The surface this binder covers is a broad, largely hydrophobic patch running across both helices and strands of the target, with charged and polar side chains scattered through it. The target is a cyclic nucleotide-binding domain-containing protein from Alphaproteobacteria.

Target sequence: MAHDIVIERKVVAAGEYVFKQGSMGRTAYIVQTGSVDILRRDEEGEDRLLANVGPGSIFGEMALIDESPRMASARAGAGEGATVIVVTEQMFLHKLETCDPFIRKLMHIMAETIRDMSKKQQKGTP

The starting design is a 71-residue minibinder: HSRDSDESREERILRLILRLFVRIIIFVIVFELIMANSEDEGEDKEEVEEFIENLKTNFKRYEKAFEEELQ

The predicted pose of the binder on its target:
Amino acid sequence: MAHDIVIERKVVAAGEYVFKQGSMGRTAYIVQTGSVDILRRDEEGEDRLLANVGPGSIFGEMALIDESPRMASARAGAGEGATVIVVTEQMFLHKLETCDPFIRKLMHIMAETIRDMSKKQQKGTP
Amino acid sequence: HSRDSDESREERILRLILRLFVRIIIFVIVFELIMANSEDEGEDKEEVEEFIENLKTNFKRYEKAFEEELQ
């Protein structure tokens, strides 16, 4: 299994985007070197820096949970930029499938529950 | 803060728990990939140890962020 899968790394130059808010994508990342800025557009349309994360930090994982567009932009930090390890949806699902069936089912139930709770909140405001 | 005012406390807590699980699974995937490639290709053991230390530091950051969200 591990012999068939090669680590995918991405070198992202300072100021270049790994992904932008609103785009579709189900790939998660982990910072190996450098740093990544996490940005979110406020209600007035301006990008606001939420965090600058360094080696060992995970980002982009929320798209794996709720299948929504990217909730924030990820941009390689100033200076050296970043090298990120790429974790695809396929890698995630494969691990989830082989790890423990109870954990897999529990995670699906939690995701659906969150989705249902969000729909009730939205439906309560015509 | 304005967005959180529309969420129930139960929804917020459940989302935090699910996010933590997803992060743990991603950490495990990356650990396995690093270890497999290190053994296969003779990758630098120093690089692996540095990555593990970075993961420990990152775990402390998650703990702090989780504590702040509960307050």
């Amino acid at each position: 299994m591990a012999h068939d899968i090669v680590i995918e790394r991405k070198v992202v130059a300072a100021g270049e985007y790994v992904f932008k808010q609103g785009s579709m994508g189900r790939t998660a990342y982990i910072v190996q070197t450098g740093s990544v800025d996490i940005l979110r557009r406020d209600e007035e349309g301006e990008d606001r820096l939420l965090a600058n994360v360094g080696p060992g930090s995970i980002f982009g994982e929320m798209a794996l949970i709720d299948e929504s567009p990217r909730m924030a932009s990820a941009r390689a930090g100033a200076g050296e930029g970043a090298t990120v390890i790429v974790v695809t949806e396929q890698m995630f699902l494969h691990k989830l499938e082989t790890c423990d069936p109870f954990i897999r089912k529990l995670m699906h139930i939690m995701a659906e529950t969150i989705r249902d709770m969000s729909k009730k909140q939205q439906k309560g405001t015509p | 803060h304005s967005r959180d005012s529309d969420e129930s406390r139960e929804e917020r807590i459940l989302r935090l728990i699910l996010r933590l699980f997803v992060r743990i699974i991603i950490f495990v995937i990356v650990f396995e990939l690093i270890m497999a490639n290190s053994e296969d290709e003779g990758e630098d053991k120093e690089e692996v140890e540095e990555f593990i230390e970075n993961l420990k530091t990152n775990f402390k950051r998650y703990e702090k962020a989780f504590e702040e969200e509960l307050q």

The binder's first helix lies along the patch, and its second sits beside the target's P55 to I58. All structures and binding effects here come from computation, with nothing measured. Each mutant is built on the running best and compared with it, and swaps always name binder residues.

The first mutant combines E11N, L55N and Y62F, and it is expected to be a weaker binder. N11 still touches the target's M117 but loses a hydrogen bond to S118. N55 only grazes the target's G56, and F62 lacks the hydroxyl that tyrosine offered to the backbone of the target's I58. Any of these losses could be responsible.

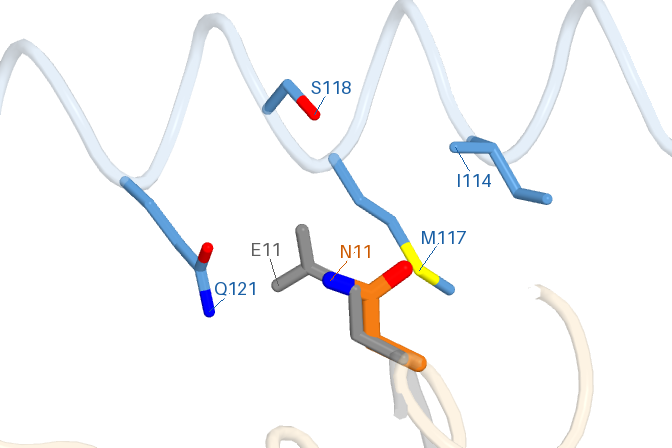
E11N near the target's I114, M117, S118 and Q121, with the old side chain gray, the new one orange and target residues blue. Here and below, any dashes link polar atoms that lie close in one sampled model; some don't hold up in repeat predictions, and the text doesn't count them.

With V30M alone, computed binding goes down. Valine rests against the target's I30 and I85, while methionine keeps only I30. A compact, branched side chain seems to fit these strands better than a long, flexible one.

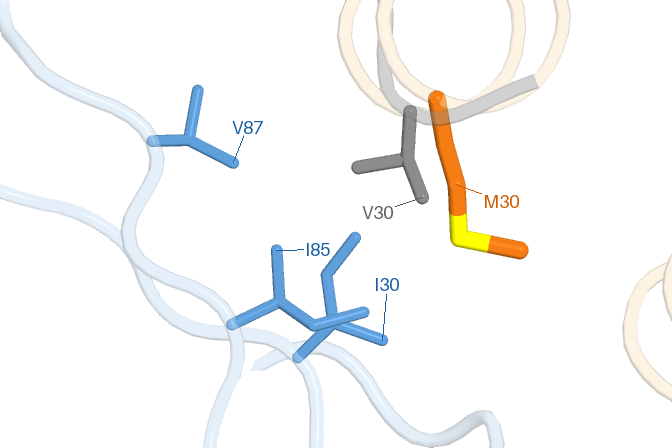
V30M with the target's I30, I85 and V87.

For E43M with N54D, the predicted effect is positive. The binder's loop residue E43 had no lasting contact, whereas methionine settles against the target's Q32, which the binder's F51 now reaches too. D54 touches the target's P55 just as asparagine did. The new packing is a plausible cause, though the swaps are not separated. This becomes the running best.

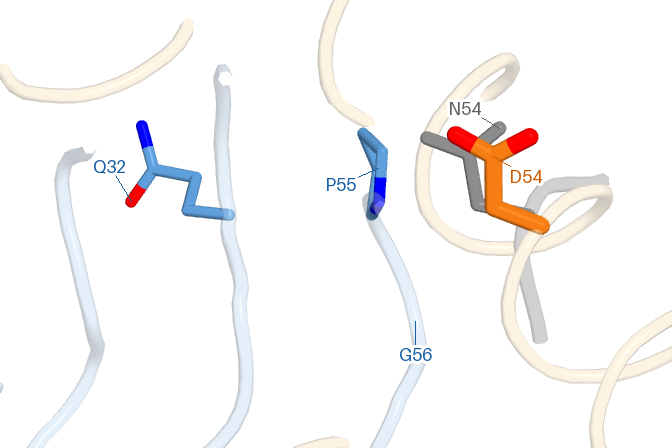
N54D beside the target's Q32, P55 and G56.

Pairing I25V with G42D is expected to hurt. V25 keeps its contacts with the target's F92 and K95, but D42 loses glycine's backbone hydrogen bond to Q32, and the binder's M43 leaves Q32 as well. Glycine may allow a loop shape that aspartate disfavors.

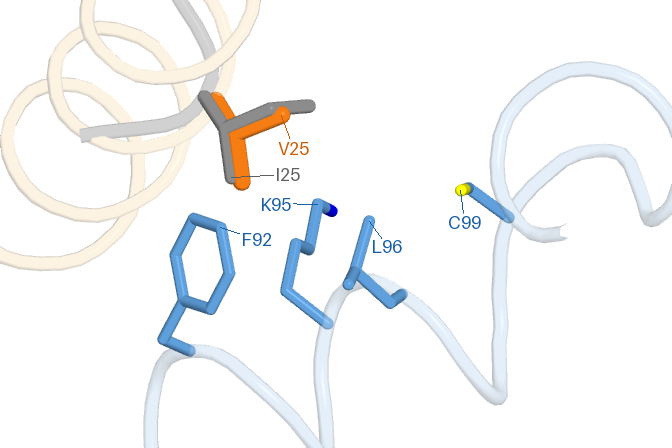
I25V with the target's F92, K95, L96 and C99.

Next come E11L and V28E, and computed binding goes up. L11 gives up a hydrogen bond to the target's Q121 but lies against I114 as well as M117, greasy neighbors that suit leucine. E28 keeps valine's contact with the target's K95 and adds a salt bridge. Both changes make chemical sense, and both are carried forward.

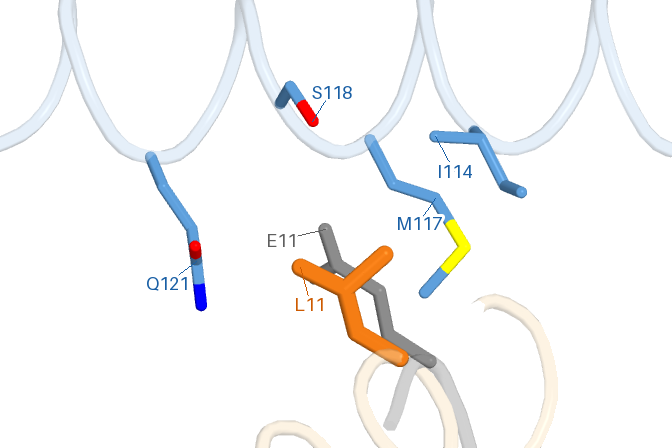
E11L among the target's I114, M117, S118 and Q121.

The mutant with I29V and Y62M is expected to bind more weakly. The shorter V29 still meets the target's M91 and K95 but no longer reaches F92. Methionine at 62, like phenylalanine earlier, cannot reproduce the hydrogen bond to the target's I58 backbone.

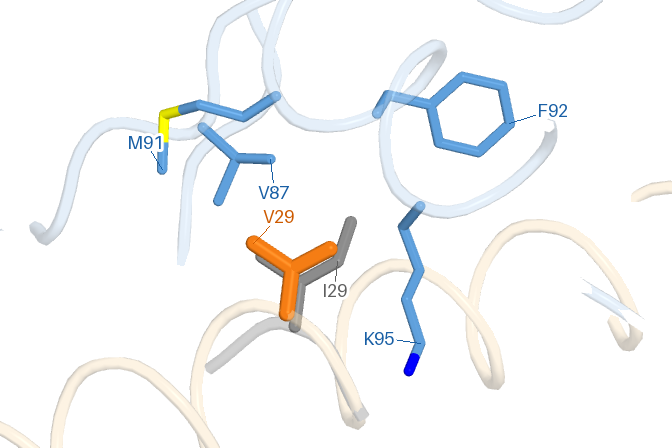
I29V with the target's V87, M91, F92 and K95.

On its own, L55M is expected to help. Leucine touched the target's I30 and G56, and methionine keeps only I30, while the binder's N58 regains contact with S57. These contacts don't clearly explain the gain, though a flexible hydrophobic side chain may let the second helix sit more comfortably. M55 joins the running best.

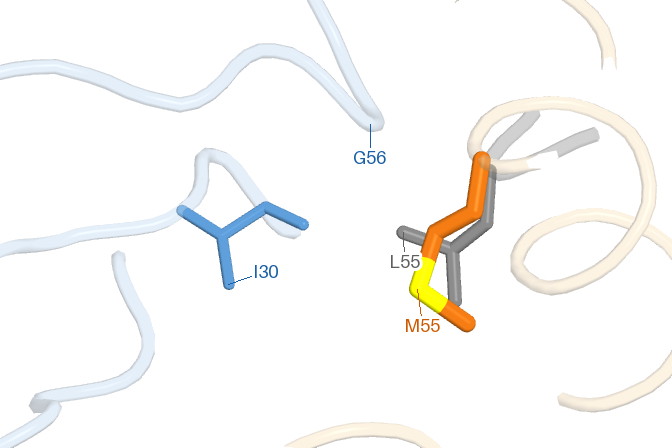
L55M next to the target's I30 and G56.

When R19S and N37H go in together, the predicted effect is negative. Serine hydrogen-bonds to the target's E61 but gives up arginine's salt bridge there and its contact with M62. H37 keeps a bond to the target's I5 backbone and spreads across I5, V6 and I7, yet the nearby binder loop lets go of Q32. Histidine's wider contact apparently fails to cover the losses.

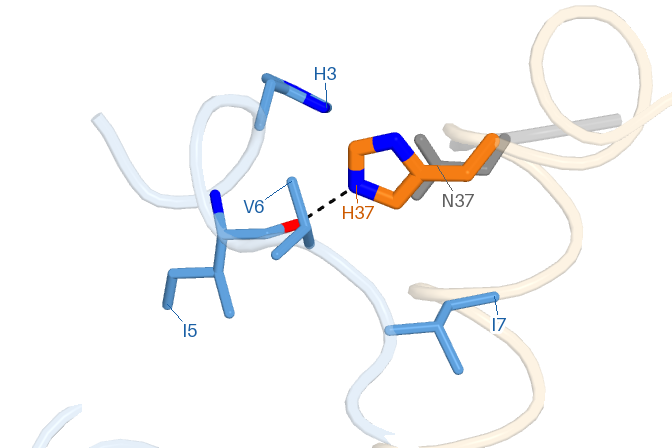
N37H alongside the target's H3, I5, V6 and I7.

Combining R15T, R19S and L33E sends computed binding sharply down. R15 had touched the target's I114 and hydrogen-bonded to S118, and R19 had paired with E61. Their short replacements hardly reach the target. E33 also loses leucine's contact with the target's I5, so the first helix is disturbed at widely separated points.

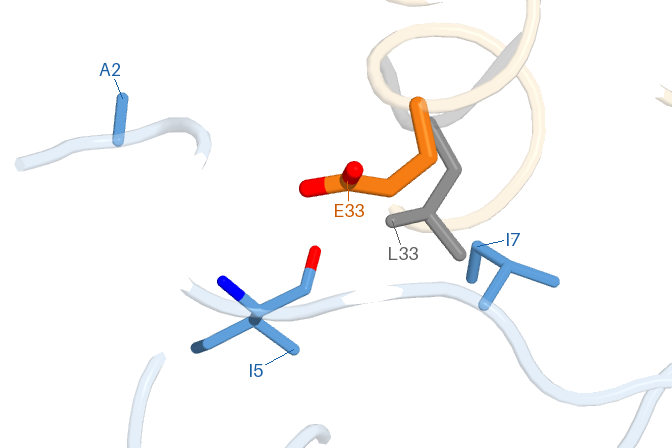
L33E with the target's A2, I5 and I7.

R19S with Y62H is expected to be a much weaker binder. Serine again makes only a hydrogen bond to the target's E61, and histidine finds no stable contact in place of tyrosine's bond to I58. Those two target residues lie close together, so the swaps may loosen the same region.

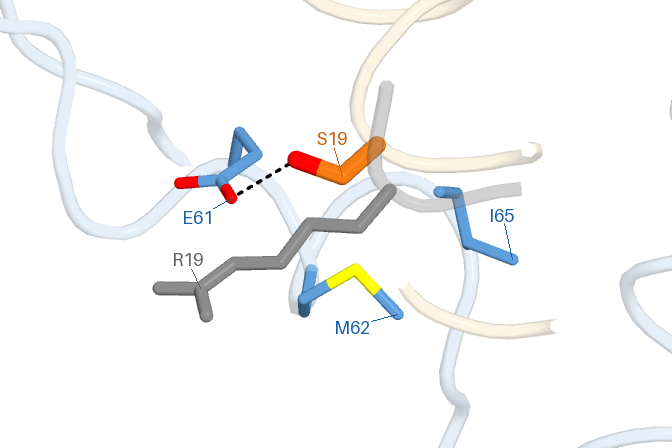
R19S facing the target's E61, M62 and I65.

The pair V22F and F51Y is expected to hurt. F22 gains the target's L64 and M107 but leaves E61. Y51 hydrogen-bonds to the target's V31 backbone while moving off I30 and I85, and the binder's loop loses Q32. The new bond may be a poor trade for hydrophobic packing, although the bulk of F22 could also matter.

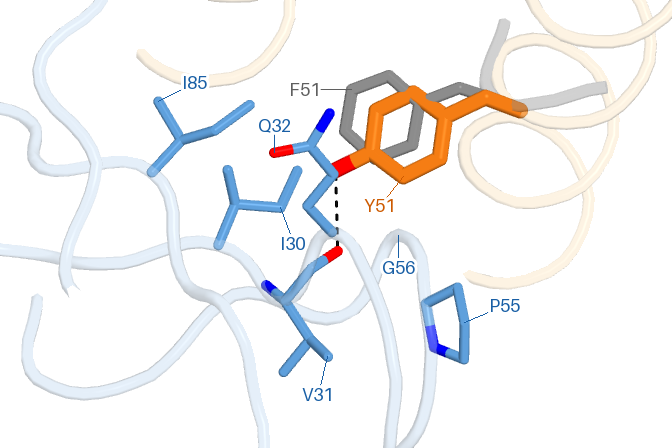
F51Y among the target's I30, V31, Q32, P55, G56 and I85.

Tried alone, L33E has a strongly negative predicted effect. Leucine covers the target's I5 and I7, while glutamate keeps only I7 and brings a charge to a greasy spot. The following binder loop suffers too: N37 leaves the target's I7, D40 loses its salt bridge to R9, and G42 its bond to Q32. L33 probably anchors this whole end of the interface.

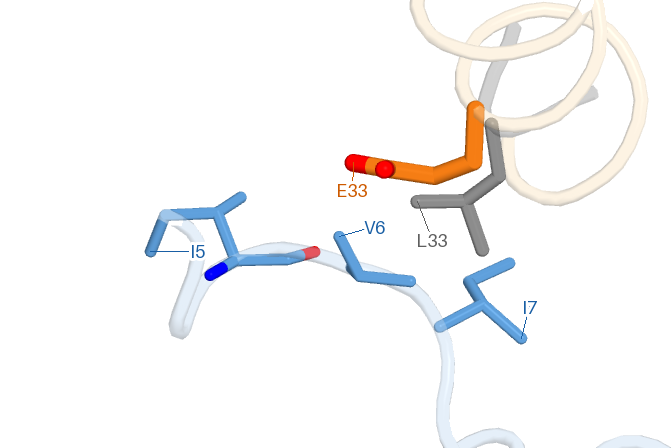
L33E beside the target's I5, V6 and I7.

With F21P and I25V, computed binding stays about level. P21 keeps the target's M107 but loses M110, and V25 keeps F92 and K95 but loses M107. That is surprising, since proline usually disrupts a helix, and the contacts don't explain the tolerance. The running best is unchanged.

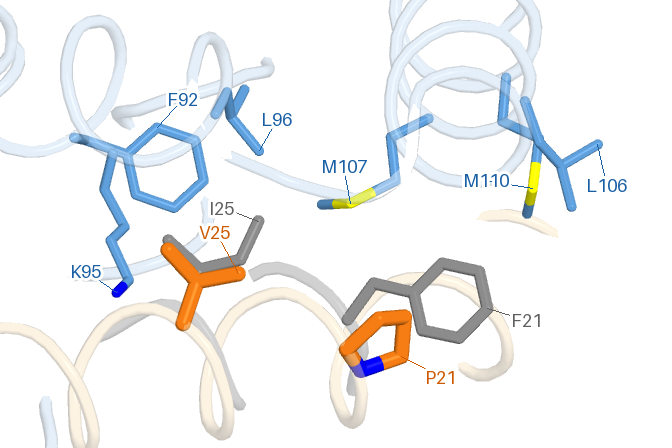
I25V and F21P with the target's F92, K95, L96, L106, M107 and M110.

D40L plus F51R is expected to hurt badly. Leucine cannot keep aspartate's salt bridge to the target's R9. Phenylalanine had nestled among the target's I30, Q32, G56 and I85, whereas arginine only brushes Q32 and P55. Each swap seems mismatched, one removing a useful charge and the other adding a charge at a hydrophobic site.

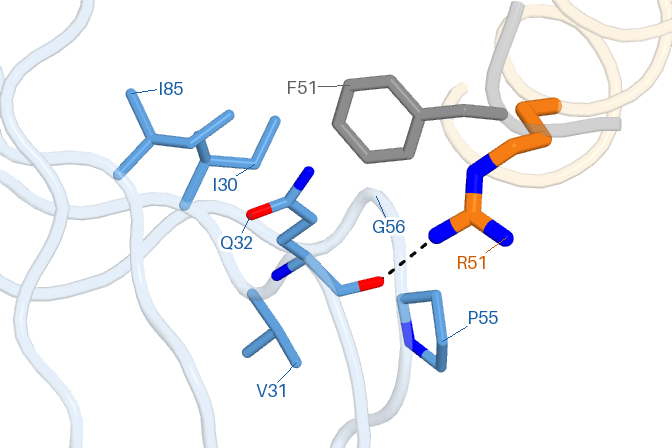
R51 replacing F51 near the target's I30, V31, Q32, P55, G56 and I85.

The single swap N58G makes computed binding fall steeply. Asparagine lay against the target's G56 and S57, hydrogen-bonding to S57 and the P55 backbone. Glycine retains just a faint touch on G56. The cost could come from those lost contacts or from glycine's tendency to loosen a helix.

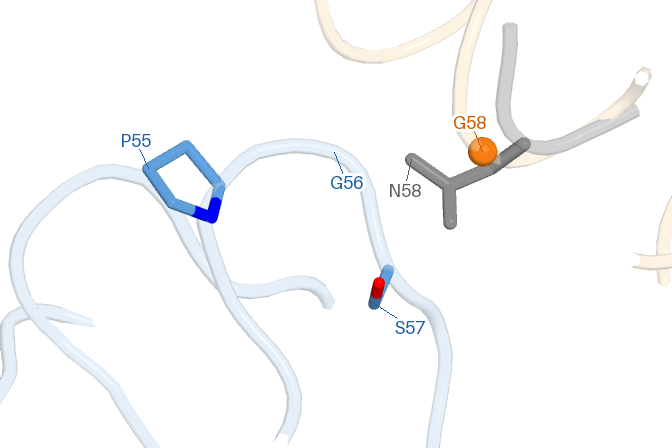
N58G with the target's P55, G56 and S57.

A mutant carrying L18V, E28D and N58A is expected to be a stronger binder. V18 keeps the target's I65, M110 and I114 while losing M107 and A111, and D28 preserves the salt bridge to K95. A58 rests on the target's G56 without asparagine's hydrogen bonds. Those bonds therefore look dispensable, and glycine's problem was more likely flexibility or the absence of any side chain. The contacts don't reveal the source of the gain, and all three swaps enter the running best.

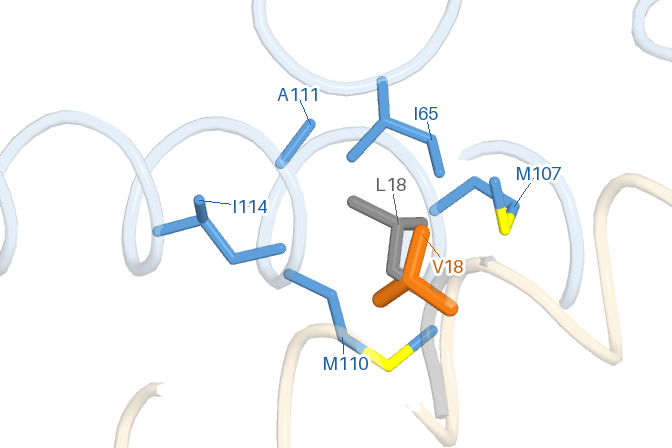
L18V among the target's I65, M107, M110, A111 and I114.

For R19S with L33E, the predicted effect is large and negative. S19 again trades the salt bridge with the target's E61 for a hydrogen bond, and E33 again loses I5. The binder's F27 also comes away from the target's I30 and I58. Given its earlier result alone, L33E could account for much of the drop.

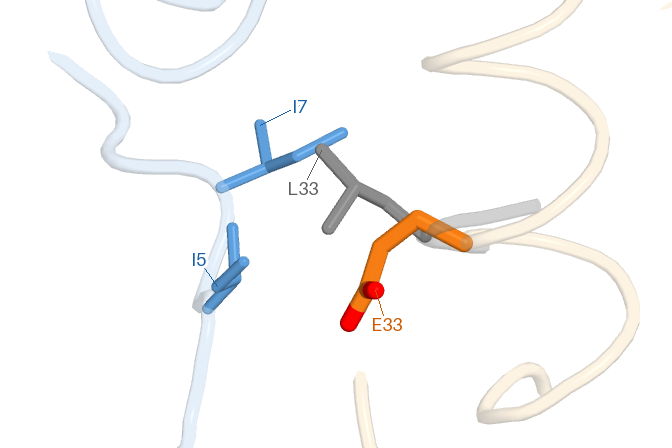
L33E against the target's I5 and I7.

The best design overall carries E11L, L18V, E28 shortened to aspartate (V28D from the start), E43M, N54D, L55M and N58A. Its modelled interface is confident, and it is expected to be a much stronger binder than the starting design.

Final sequence: HSRDSDESRELRILRLIVRLFVRIIIFDIVFELIMANSEDEGMDKEEVEEFIEDMKTAFKRYEKAFEEELQ

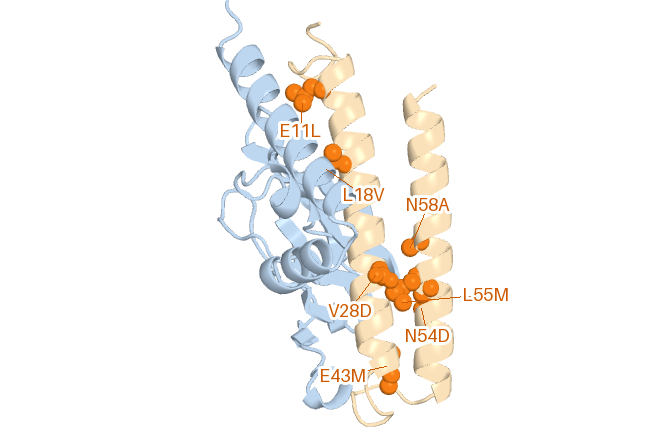
The whole final complex, with the target pale blue, the binder pale orange and side chains that differ from the start as orange spheres.

The predictions favor a long hydrophobic face on the binder's first helix. Positions 11, 14 and 18 cover the target helix bearing M110, I114 and M117, while 22, 25 and 29 gather around its F92. Medium-sized aliphatic side chains suit these sites. Single swaps support a compact valine at 30 against the target's I30 and, most strongly, leucine at 33 over its I5 and I7. On the second helix, the favored residues are phenylalanine at 51 and methionine at 55, both against the target's I30, with alanine or asparagine at 58.

Around that core, the favored designs match the target's charges: binder R19 and R23 face its E61, R15 reaches its D66 and S118, and acidic residues at 28 and 32 meet its K95. They also keep Y62 bonded to the target's I58 backbone and M43 against its Q32, though the evidence for these polar and peripheral contacts comes from combined swaps or from the models alone. The clearest things to avoid are glutamate at 33, glycine at 58 and methionine at 30. Every mutant that shortens R19 or replaces F51 or Y62 also has weaker predicted binding, so those are best kept too.